Nanobody design against phosphatidylserine decarboxylase

The target is phosphatidylserine decarboxylase from a Planctomycetota bacterium.

Target sequence: MGRLARARIPRRLRPSLWTFVAKRLGIDAATVPGYLSDYPDFLTLFTRPLLPDSRPLPESSCWLSPADGRLVAHSTVTAEGSWVIKGTPYSTAELLPDGELNGLLGYQALQIYLSPKDYHRFHAPCDLQILSAVVEPGDLQPVDPSLTRRSMRVLVTNRRILLHCRNSDGTPFALLYVGALNVGGMSFPFDTTLGQGPWVRTSRTYDPPHLLAAGEEMGRFEFGSTVVVFAPPELRSLTELDGQTLARTPLLANPQGPETTPDTSSA

Starting nanobody, numbered sequentially along the chain: QLQLVESGGGLVQAGGSMRLSCAASGSSITYTMGWHRQAPGKQRELVAAIARKLVTADDSVKGRFTISRDNTKNTVYLQMNSLKVEDTAVYYCARRDFYDPTPYYWGQGTQVTVSS

Predicted structure:
Amino acid sequence: MGRLARARIPRRLRPSLWTFVAKRLGIDAATVPGYLSDYPDFLTLFTRPLLPDSRPLPESSCWLSPADGRLVAHSTVTAEGSWVIKGTPYSTAELLPDGELNGLLGYQALQIYLSPKDYHRFHAPCDLQILSAVVEPGDLQPVDPSLTRRSMRVLVTNRRILLHCRNSDGTPFALLYVGALNVGGMSFPFDTTLGQGPWVRTSRTYDPPHLLAAGEEMGRFEFGSTVVVFAPPELRSLTELDGQTLARTPLLANPQGPETTPDTSSA
Amino acid sequence: QLQLVESGGGLVQAGGSMRLSCAASGSSITYTMGWHRQAPGKQRELVAAIARKLVTADDSVKGRFTISRDNTKNTVYLQMNSLKVEDTAVYYCARRDFYDPTPYYWGQGTQVTVSS
């Protein structure tokens, strides 16, 4: 399956093949940069860049969405269960063992599903340091919420990579990337060995940490995937459940401060 | 197209100071930028990097080298103080993936030679 994604297509066949593939998947060909003949294989088309200048950074000091997709879950990280999809809770230990999420108890978790038609590169949500990466082996089951059943529990069974980060204020947070369908991995320009296998439980620490500015490309999914943002609880989500979000656009805002004190007026 | 142009290298005596400049054209320098160096017979290594207000530097140069940015000139600087002979290398400006061995964009490099 993954070998077909990397199979080089004769240049003369690419426009017809990619037009057919784009139509079948629902990819808007007008959003694909350059000529279709420039894309030698399916993986290259799937991991296509954005149109130049199509997503300027906002002026506000908010956290940006790391990915295109739909917000399919928004919950609080707890020891027993972190979030619920169709009535199925996930515990922190099931998601990542050995206490990897203990420093994030009480944090909000925003799960963004990237469909096959979506743009599959992901970006830094804020100015950040990447302190460590944890690789959790697992399956490559479909992550499409319409296909997910209680028995499929793909977030805790599929291979995944957790990045432990700090923002410019030194506040810890984390980003979880969950793989899906095929032998394809994830690629991370800051660490070219990360996400390319072997898929065994490993952990690595970066000293000095890797730095990324808000909105910089952080990595790419090679096929349909999910990103989970573990963010400080005081940030306010700007996207409703089941709402669409776009990489490099506002996702989380600072708490509502100038109107009233936060602890006196809200229920 | 992003282009990176280094300047400011040359010959300097040990204990001296030097400032390298990296001018970026095309896109804003709000992305992460860094300085790498390659000594003769050695692998290219990260020296210092900057992402907006965040900075990092290799332990061998901490306290001696300072990375900074001037957004009005779209330029990143490396101020090198207390230079040592072992700082002799070609210094490269690099963008985006500049903390690992394979960043996207490299400048042509500028030679820094520290004499005893």
């Amino acid at each position: 399956m993954g070998r077909l994604a990397r199979a080089r297509i004769p240049r003369r066949l690419r426009p017809s093949l990619w037009t057919f593939v784009a139509k079948r998947l629902g990819i808007d060909a007008a959003t694909v940069p350059g000529y279709l003949s420039d894309y030698p294989d399916f993986l290259t088309l799937f991991t296509r860049p954005l149109l130049p200048d199509s997503r300027p950074l906002p002026e506000s000091s908010c956290w940006l969405s790391p990915a295109d997709g739909r917000l399919v879950a928004h919950s609080t990280v707890t020891a027993e269960g972190s979030w619920v999809i169709k009535g199925t809770p996930y515990s922190t230990a099931e998601l990542l063992p050995d206490g990897e999420l203990n420093g994030l108890l009480g944090y909000q978790a925003l799960q963004i599903y990237l469909s096959p038609k979506d743009y599959h590169r992901f970006h830094a949500p804020c100015d950040l340091q990447i302190l460590s990466a944890v690789v959790e082996p697992g399956d490559l089951q479909p992550v499409d919420p319409s296909l997910t059943r209680r028995s499929m529990r793909v977030l805790v069974t599929n291979r995944r990579i957790l990045l432990h980060c700090r923002n410019s204020d030194g506040t810890p947070f984390a980003l979880l990337y969950v793989g899906a369908l095929n032998v394809g991995g994830m690629s991370f320009p800051f660490d070219t060995t990360l996400g390319q296998g072997p898929w065994v439980r490993t952990s690595r620490t970066y000293d000095p940490p890797h730095l990324l500015a808000a909105g910089e490309e952080m990595g790419r999914f090679e096929f349909g995937s999910t990103v989970v943002v573990f963010a400080p609880p005081e940030l306010r989500s700007l996207t409703e459940l089941d709402g669409q979000t776009l990489a490099r656009t506002p996702l989380l805002a600072n708490p509502q401060g100038p109107e009233t004190t936060p602890d006196t007026s809200s229920a | 197209q992003l282009q990176l142009v280094e300047s400011g290298g040359g010959l300097v005596q040990a204990g001296g100071s030097m400032r390298l400049s990296c001018a970026a054209s095309g896109s804003s320098i709000t992305y992460t930028m860094g300085w790498h160096r390659q000594a003769p017979g050695k692998q290219r290594e990260l020296v210092a990097a900057i992402a907006r207000k965040l900075v990092t530097a290799d332990d061998s140069v901490k306290g001696r080298f300072t990375i900074s940015r001037d957004n009005t000139k779209n330029t990143v600087y490396l101020q090198m103080n207390s230079l040592k002979v072992e700082d002799t290398a070609v210094y490269y400006c690099a963008r985006r993936d500049f903390y690992d061995p394979t960043p996207y964009y490299w400048g042509q490099g500028t030679q820094v030679t520290v004499s005893s």

All structures and outcomes here are computed predictions, and none has been measured in an experiment.

The first mutant swaps binder Thr32 to Val in CDR1, and the calculation strongly favors it. The threonine hydrogen bonds to target Glu216 and the backbone of Ala213. Valine, with a methyl in place of the hydroxyl, instead rests against target Leu211, Leu212 and Ala213, which suggests that this nonpolar patch rewards being covered. In CDR2, binder Val55 gains a backbone hydrogen bond to target Gln129, and binder Thr56 bonds to the backbone of target Pro209. This mutant becomes the running best.

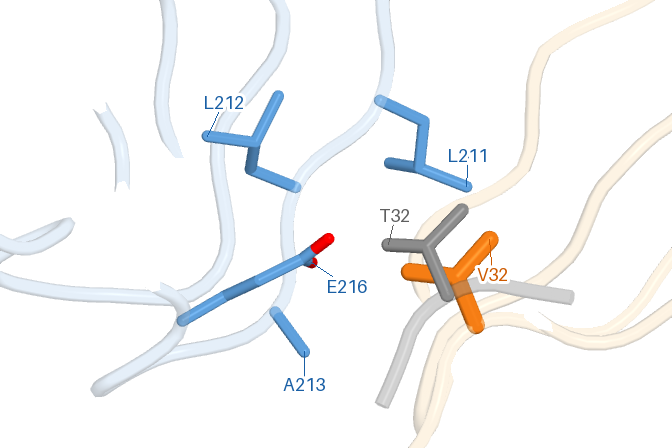
Binder Thr32 to Val, with the old side chain gray, the new one orange, and target Leu211, Leu212, Ala213 and Glu216 blue. Throughout, dashed lines are the polar contacts of just the one model drawn; the text counts only contacts that most of the models share.

Binder Arg96 to Asp and Pro101 to Glu come together in CDR3, and the pair is strongly disfavored. In the running best, Arg96 forms a salt bridge with target Glu216 and a hydrogen bond to the backbone of target Leu211, while Pro101 lies against target Pro189 and Glu217. The mutant cannot be placed reliably on the target. Repulsion between the new acids and the target's glutamates is a plausible cause, though neither swap is tested alone. Both are dropped.

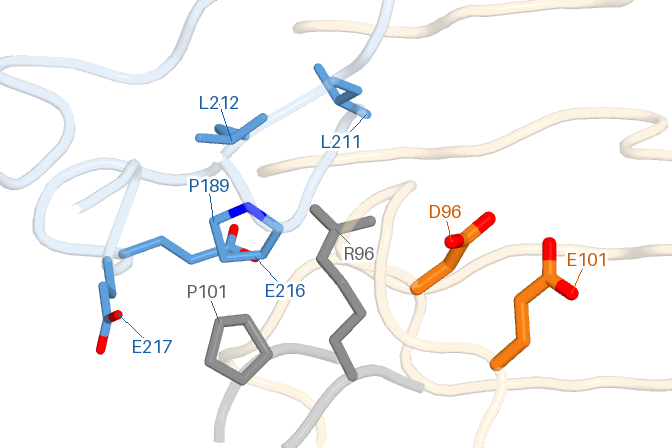
Binder Arg96 to Asp and Pro101 to Glu, laid onto the earlier design's pose beside target Pro189, Leu211, Glu216 and Glu217.

In CDR2, binder Ala51 to Val is favored by the calculation. Alanine contacts target Leu211 and Ala213, and valine keeps both while also reaching target Asp127, so its extra methyl groups probably fill spare room. Next to it, binder Arg52 comes into closer contact with that aspartate, and binder Asp100 gains a salt bridge with target Arg121. Val51 joins Val32 in the running best.

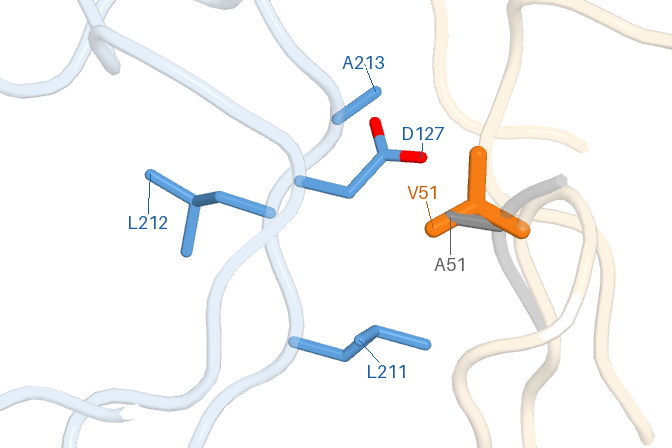
Binder Ala51 to Val, with target Asp127, Leu211, Leu212 and Ala213.

Swapping binder Thr56 to Val, also in CDR2, leaves the calculation about indifferent. The threonine's hydrogen bond to the backbone of target Pro209 gives way to side-chain contact with target Gln129 and Pro209, and contact with target Leu211 stays. Further off, binder Phe98 gains a backbone hydrogen bond with target Glu217, while binder Asp100 loses target Arg121. The gains and losses appear to cancel, and the running best keeps Thr56.

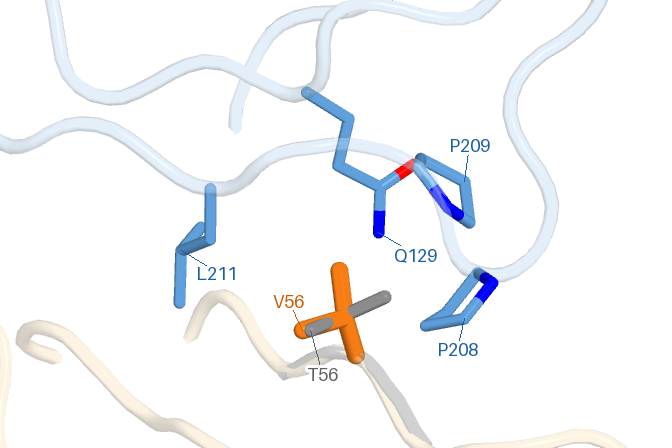
Binder Thr56 to Val, with target Gln129, Pro208, Pro209 and Leu211.

The next mutant pairs binder Thr30 to Gly in CDR1 with Lys53 to Arg in CDR2, and the calculation disfavors it. Glycine has no side chain to replace the threonine's contact with target Leu57. The lysine lies along target Ser168 and forms a salt bridge with target Asp169, whereas arginine only grazes that aspartate despite having the same charge. Binder Val32 also slips off target Leu211 and Leu212. Either swap could be responsible, and neither is kept.

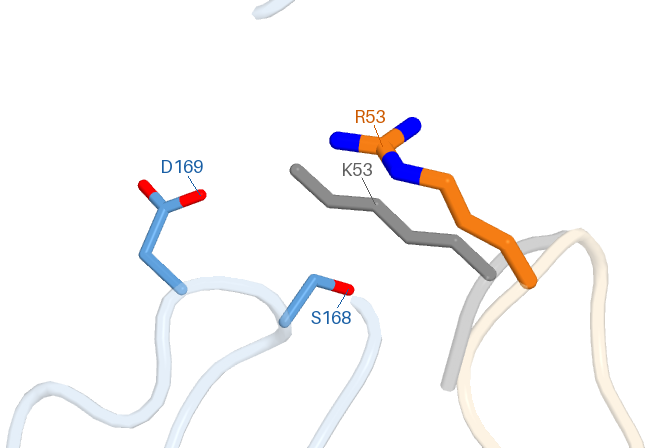
Binder Lys53 to Arg, with target Ser168 and Asp169.

Binder Arg52 to Thr, in CDR2, is disfavored against the running best. The arginine lies against Asp127, in a target loop, and pairs with its negative charge. Threonine offers that residue only a hydrogen bond, and a short neutral group seems a poor substitute here. A new salt bridge between binder Lys62 and target Asp207 does not make up the difference, so Arg52 stays.

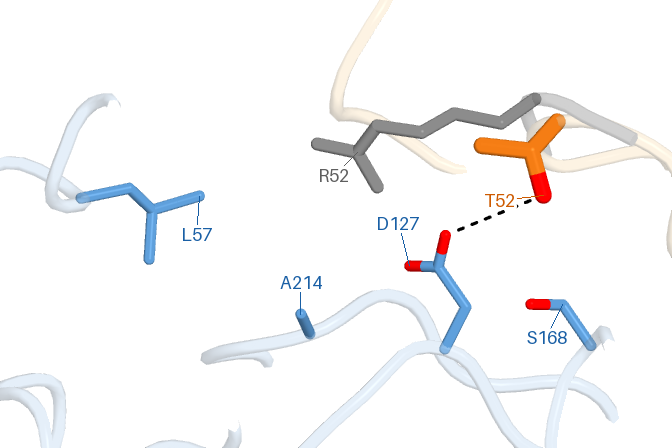
Binder Arg52 to Thr, with target Leu57, Asp127, Ser168 and Ala214.

With binder Val51 to Tyr in CDR2, the mutant is heavily disfavored. Tyrosine still meets target Asp127 and Ala213 but loses the valine's contact with target Leu211. Binder Val32 parts from target Leu212 and Ala213, and binder Asp58 ends up near the like charge of target Asp207. The ring is probably too large for a space that suits valine better than alanine, and shifts the surrounding interface. Val51 is retained.

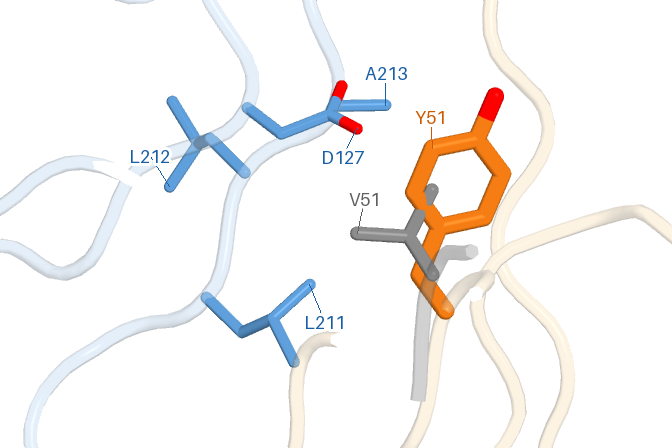
Binder Val51 to Tyr, with target Asp127, Leu211, Leu212 and Ala213.

Back in CDR1, binder Val32 to Leu is disfavored by the calculation. Valine spans target Leu211, Leu212 and Ala213, but the longer leucine holds only Leu211. The salt bridge from binder Asp100 to target Arg121 also goes. Taken with the original threonine, this suggests that position 32 needs a compact shape as well as a nonpolar surface. The running best is unchanged.

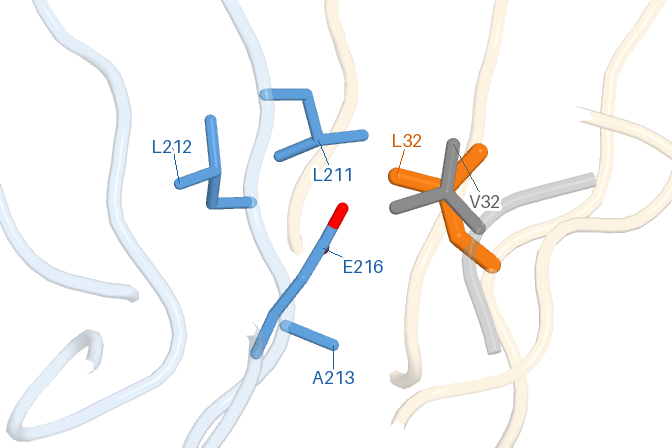
Binder Val32 to Leu, with target Leu211, Leu212, Ala213 and Glu216.

The next swap is binder Arg52 to Ser in CDR2, which the calculation disfavors. Like threonine, serine replaces the arginine's salt bridge and close contact at target Asp127 with a hydrogen bond. Binder Leu54 picks up target Asn167, without rescuing the mutant. Both small hydroxyl side chains fall short, which points to the arginine's charge, its reach, or both. The swap is discarded.

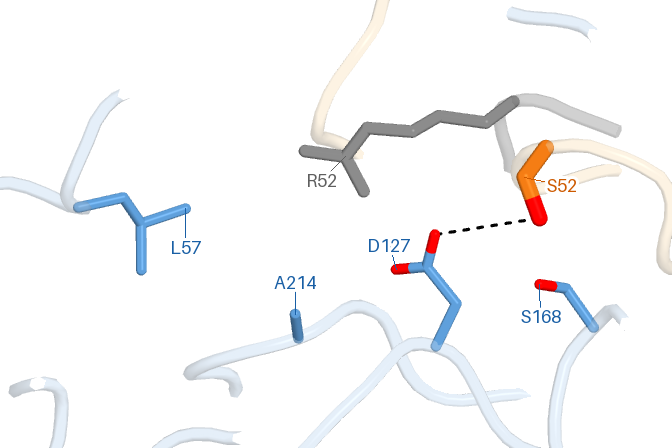
Binder Arg52 to Ser, with target Leu57, Asp127, Ser168 and Ala214.

Combining binder Arg52 to Ser with Ala57 to Tyr, both in CDR2, gives a strongly disfavored mutant. Serine again hydrogen bonds to target Asp127, and tyrosine, like the alanine before it, only brushes target Pro208. Binder Val55 loses its backbone hydrogen bond to target Gln129. Since the serine alone costs less, the tyrosine seems to add harm in this setting, perhaps by displacing the CDR2 backbone. Neither swap carries forward.

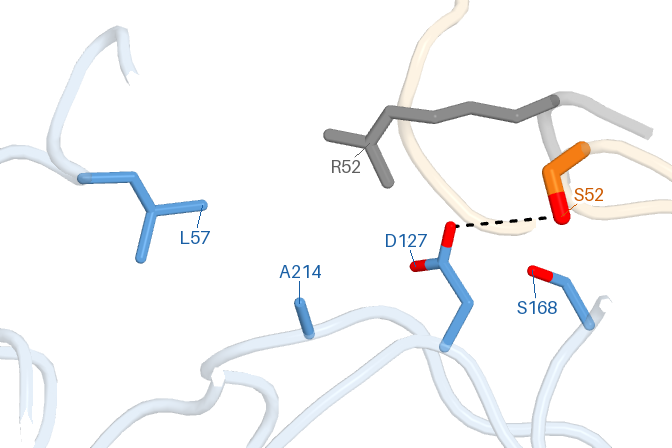
Binder Arg52 to Ser in the double mutant, with target Leu57, Asp127, Ser168 and Ala214.

In CDR3, binder Arg96 to Leu is disfavored by a wide margin. Leucine can form neither the salt bridge to target Glu216 nor the hydrogen bond to the backbone of target Leu211, and it makes only marginal contact with the glutamate. Binder Phe98 and Tyr99 gain contacts with target Pro189 and Glu217 respectively, while binder Asp100 loses target Arg121. A purely nonpolar side chain may be ill suited to this acidic spot. The running best stands.

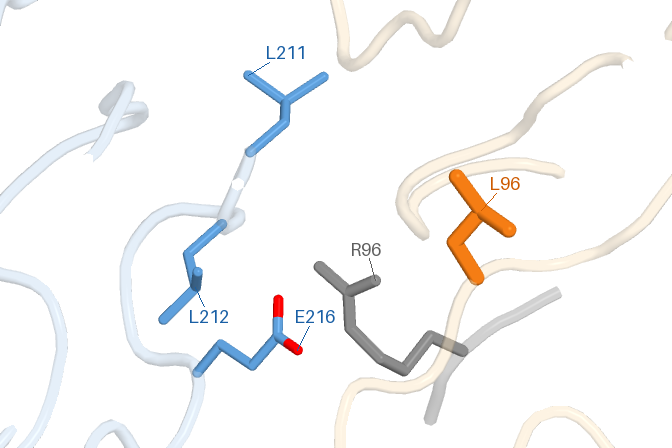
Binder Arg96 to Leu, with target Leu211, Leu212 and Glu216.

Binder Phe98 to Ile, also in CDR3, is neither favored nor disfavored to any clear degree. The ring contacts target Glu216 and Arg248, and isoleucine keeps the glutamate while trading the arginine for target Leu57. Elsewhere, binder Leu54 gains target Asn167 and binder Val32 loses target Leu211 and Leu212. An aromatic ring does not appear essential here, but with no advantage to the swap, Phe98 remains.

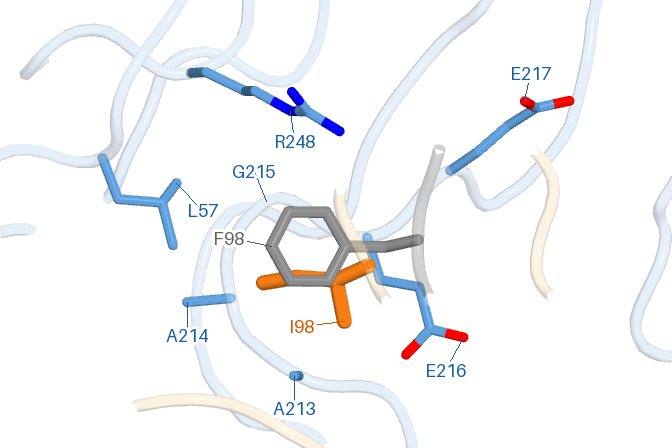
Binder Phe98 to Ile, with target residues including Leu57, Glu216, Glu217 and Arg248.

The following mutant takes binder Leu54 to Lys in CDR2, and the calculation strongly disfavors it. The leucine nestles among target Asp127, Leu128, Gln129, Ser168 and Leu211, bridging separate stretches of the chain. With lysine, no dependable binding arrangement emerges, so there are no new contacts to read. The likely problem is the cost of burying a charge where a branched hydrocarbon fits. Leu54 is kept.

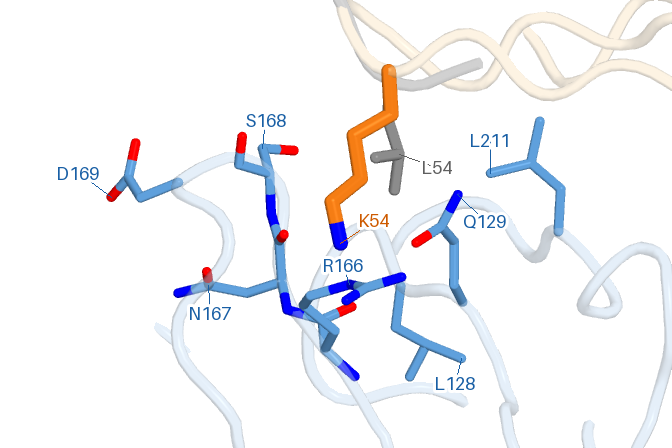
Binder Leu54 to Lys, laid onto the earlier design's pose among target Leu128, Gln129, Arg166, Asn167, Ser168, Asp169 and Leu211.

Binder Arg96 to Thr and Tyr99 to Gly come together in CDR3, and the pair is favored. Threonine gives up the arginine's bonds to target Leu211 and Glu216 and only skims the glutamate. Position 99 stays peripheral, with faint contact to target Asp53 as tyrosine and to target Glu217 as glycine. Binder Leu46 gains target Pro208 and binder Leu54 gains target Asn167, but binder Asp100 loses its salt bridge and binder Asp97 nears the like charge of target Glu216. These contacts do not readily explain the gain. Smaller side chains may let the loop settle differently, though neither swap can be credited alone. Both enter the running best.

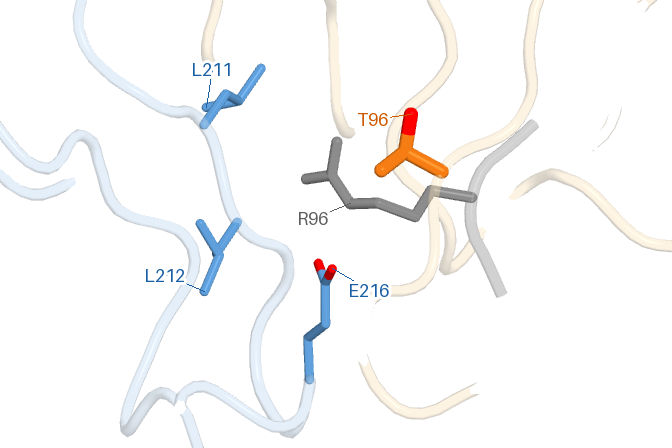
Binder Arg96 to Thr, with target Leu211, Leu212 and Glu216.

In CDR2, binder Ile50 to Pro is strongly disfavored by the calculation. The isoleucine has only glancing contact with target Leu211, yet the mutant has no trustworthy placement on the target, so lost contact explains little. Proline removes a backbone hydrogen bond donor and restricts the chain, which may distort the start of CDR2. The swap is dropped.

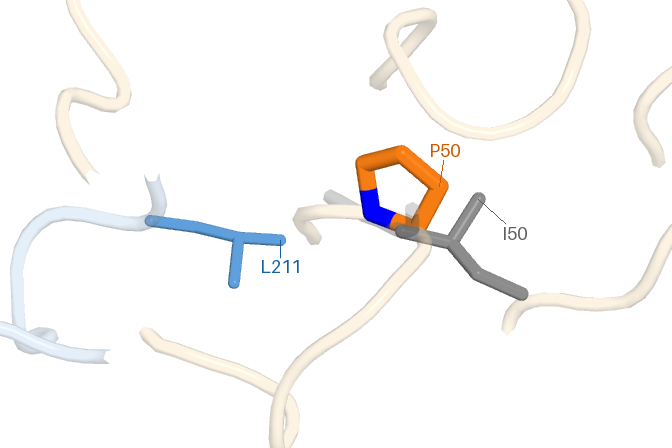
Binder Ile50 to Pro, laid onto the earlier design's pose beside target Leu211.

The best design overall carries Thr32 to Val, Ala51 to Val, Arg96 to Thr and Tyr99 to Gly. The calculation strongly favors it over the start, and its interface is predicted with confidence.

Final sequence: QLQLVESGGGLVQAGGSMRLSCAASGSSITYVMGWHRQAPGKQRELVAAIVRKLVTADDSVKGRFTISRDNTKNTVYLQMNSLKVEDTAVYYCARTDFGDPTPYYWGQGTQVTVSS

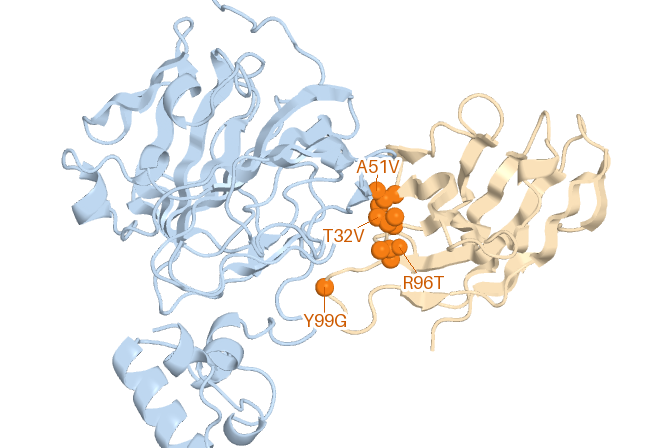
The whole final complex, with the target pale blue, the binder pale orange, and the side chains that differ from the start as orange spheres.

Against this target, the predictions favor compact nonpolar side chains over target Leu211, Leu212 and Ala213, with valine the best of those tried at binder positions 32 and 51. CDR2 carries much of the interface. The predictions prefer a long, positive arginine at binder position 52 for target Asp127, and a leucine at position 54 to sit among target Leu128, Gln129, Asn167, Ser168 and Leu211. The favored design also keeps binder Lys53 paired with target Asp169, and hydrogen bonds from binder Val55 and Thr56 to target Gln129 and Pro209, although valine does about as well at 56.

In CDR3, binder Phe98 ends up against target Pro189 and Phe190, and isoleucine is tolerated there in an earlier design. The salt bridge from binder position 96 is dispensable when threonine comes with glycine at 99, but leucine alone at 96 is strongly disfavored, as are acids placed together at 96 and 101. Elsewhere on the binder, the predictions argue against side chains bulkier than valine at 32 or 51, short neutral ones at 52, lysine at 54 and proline at 50.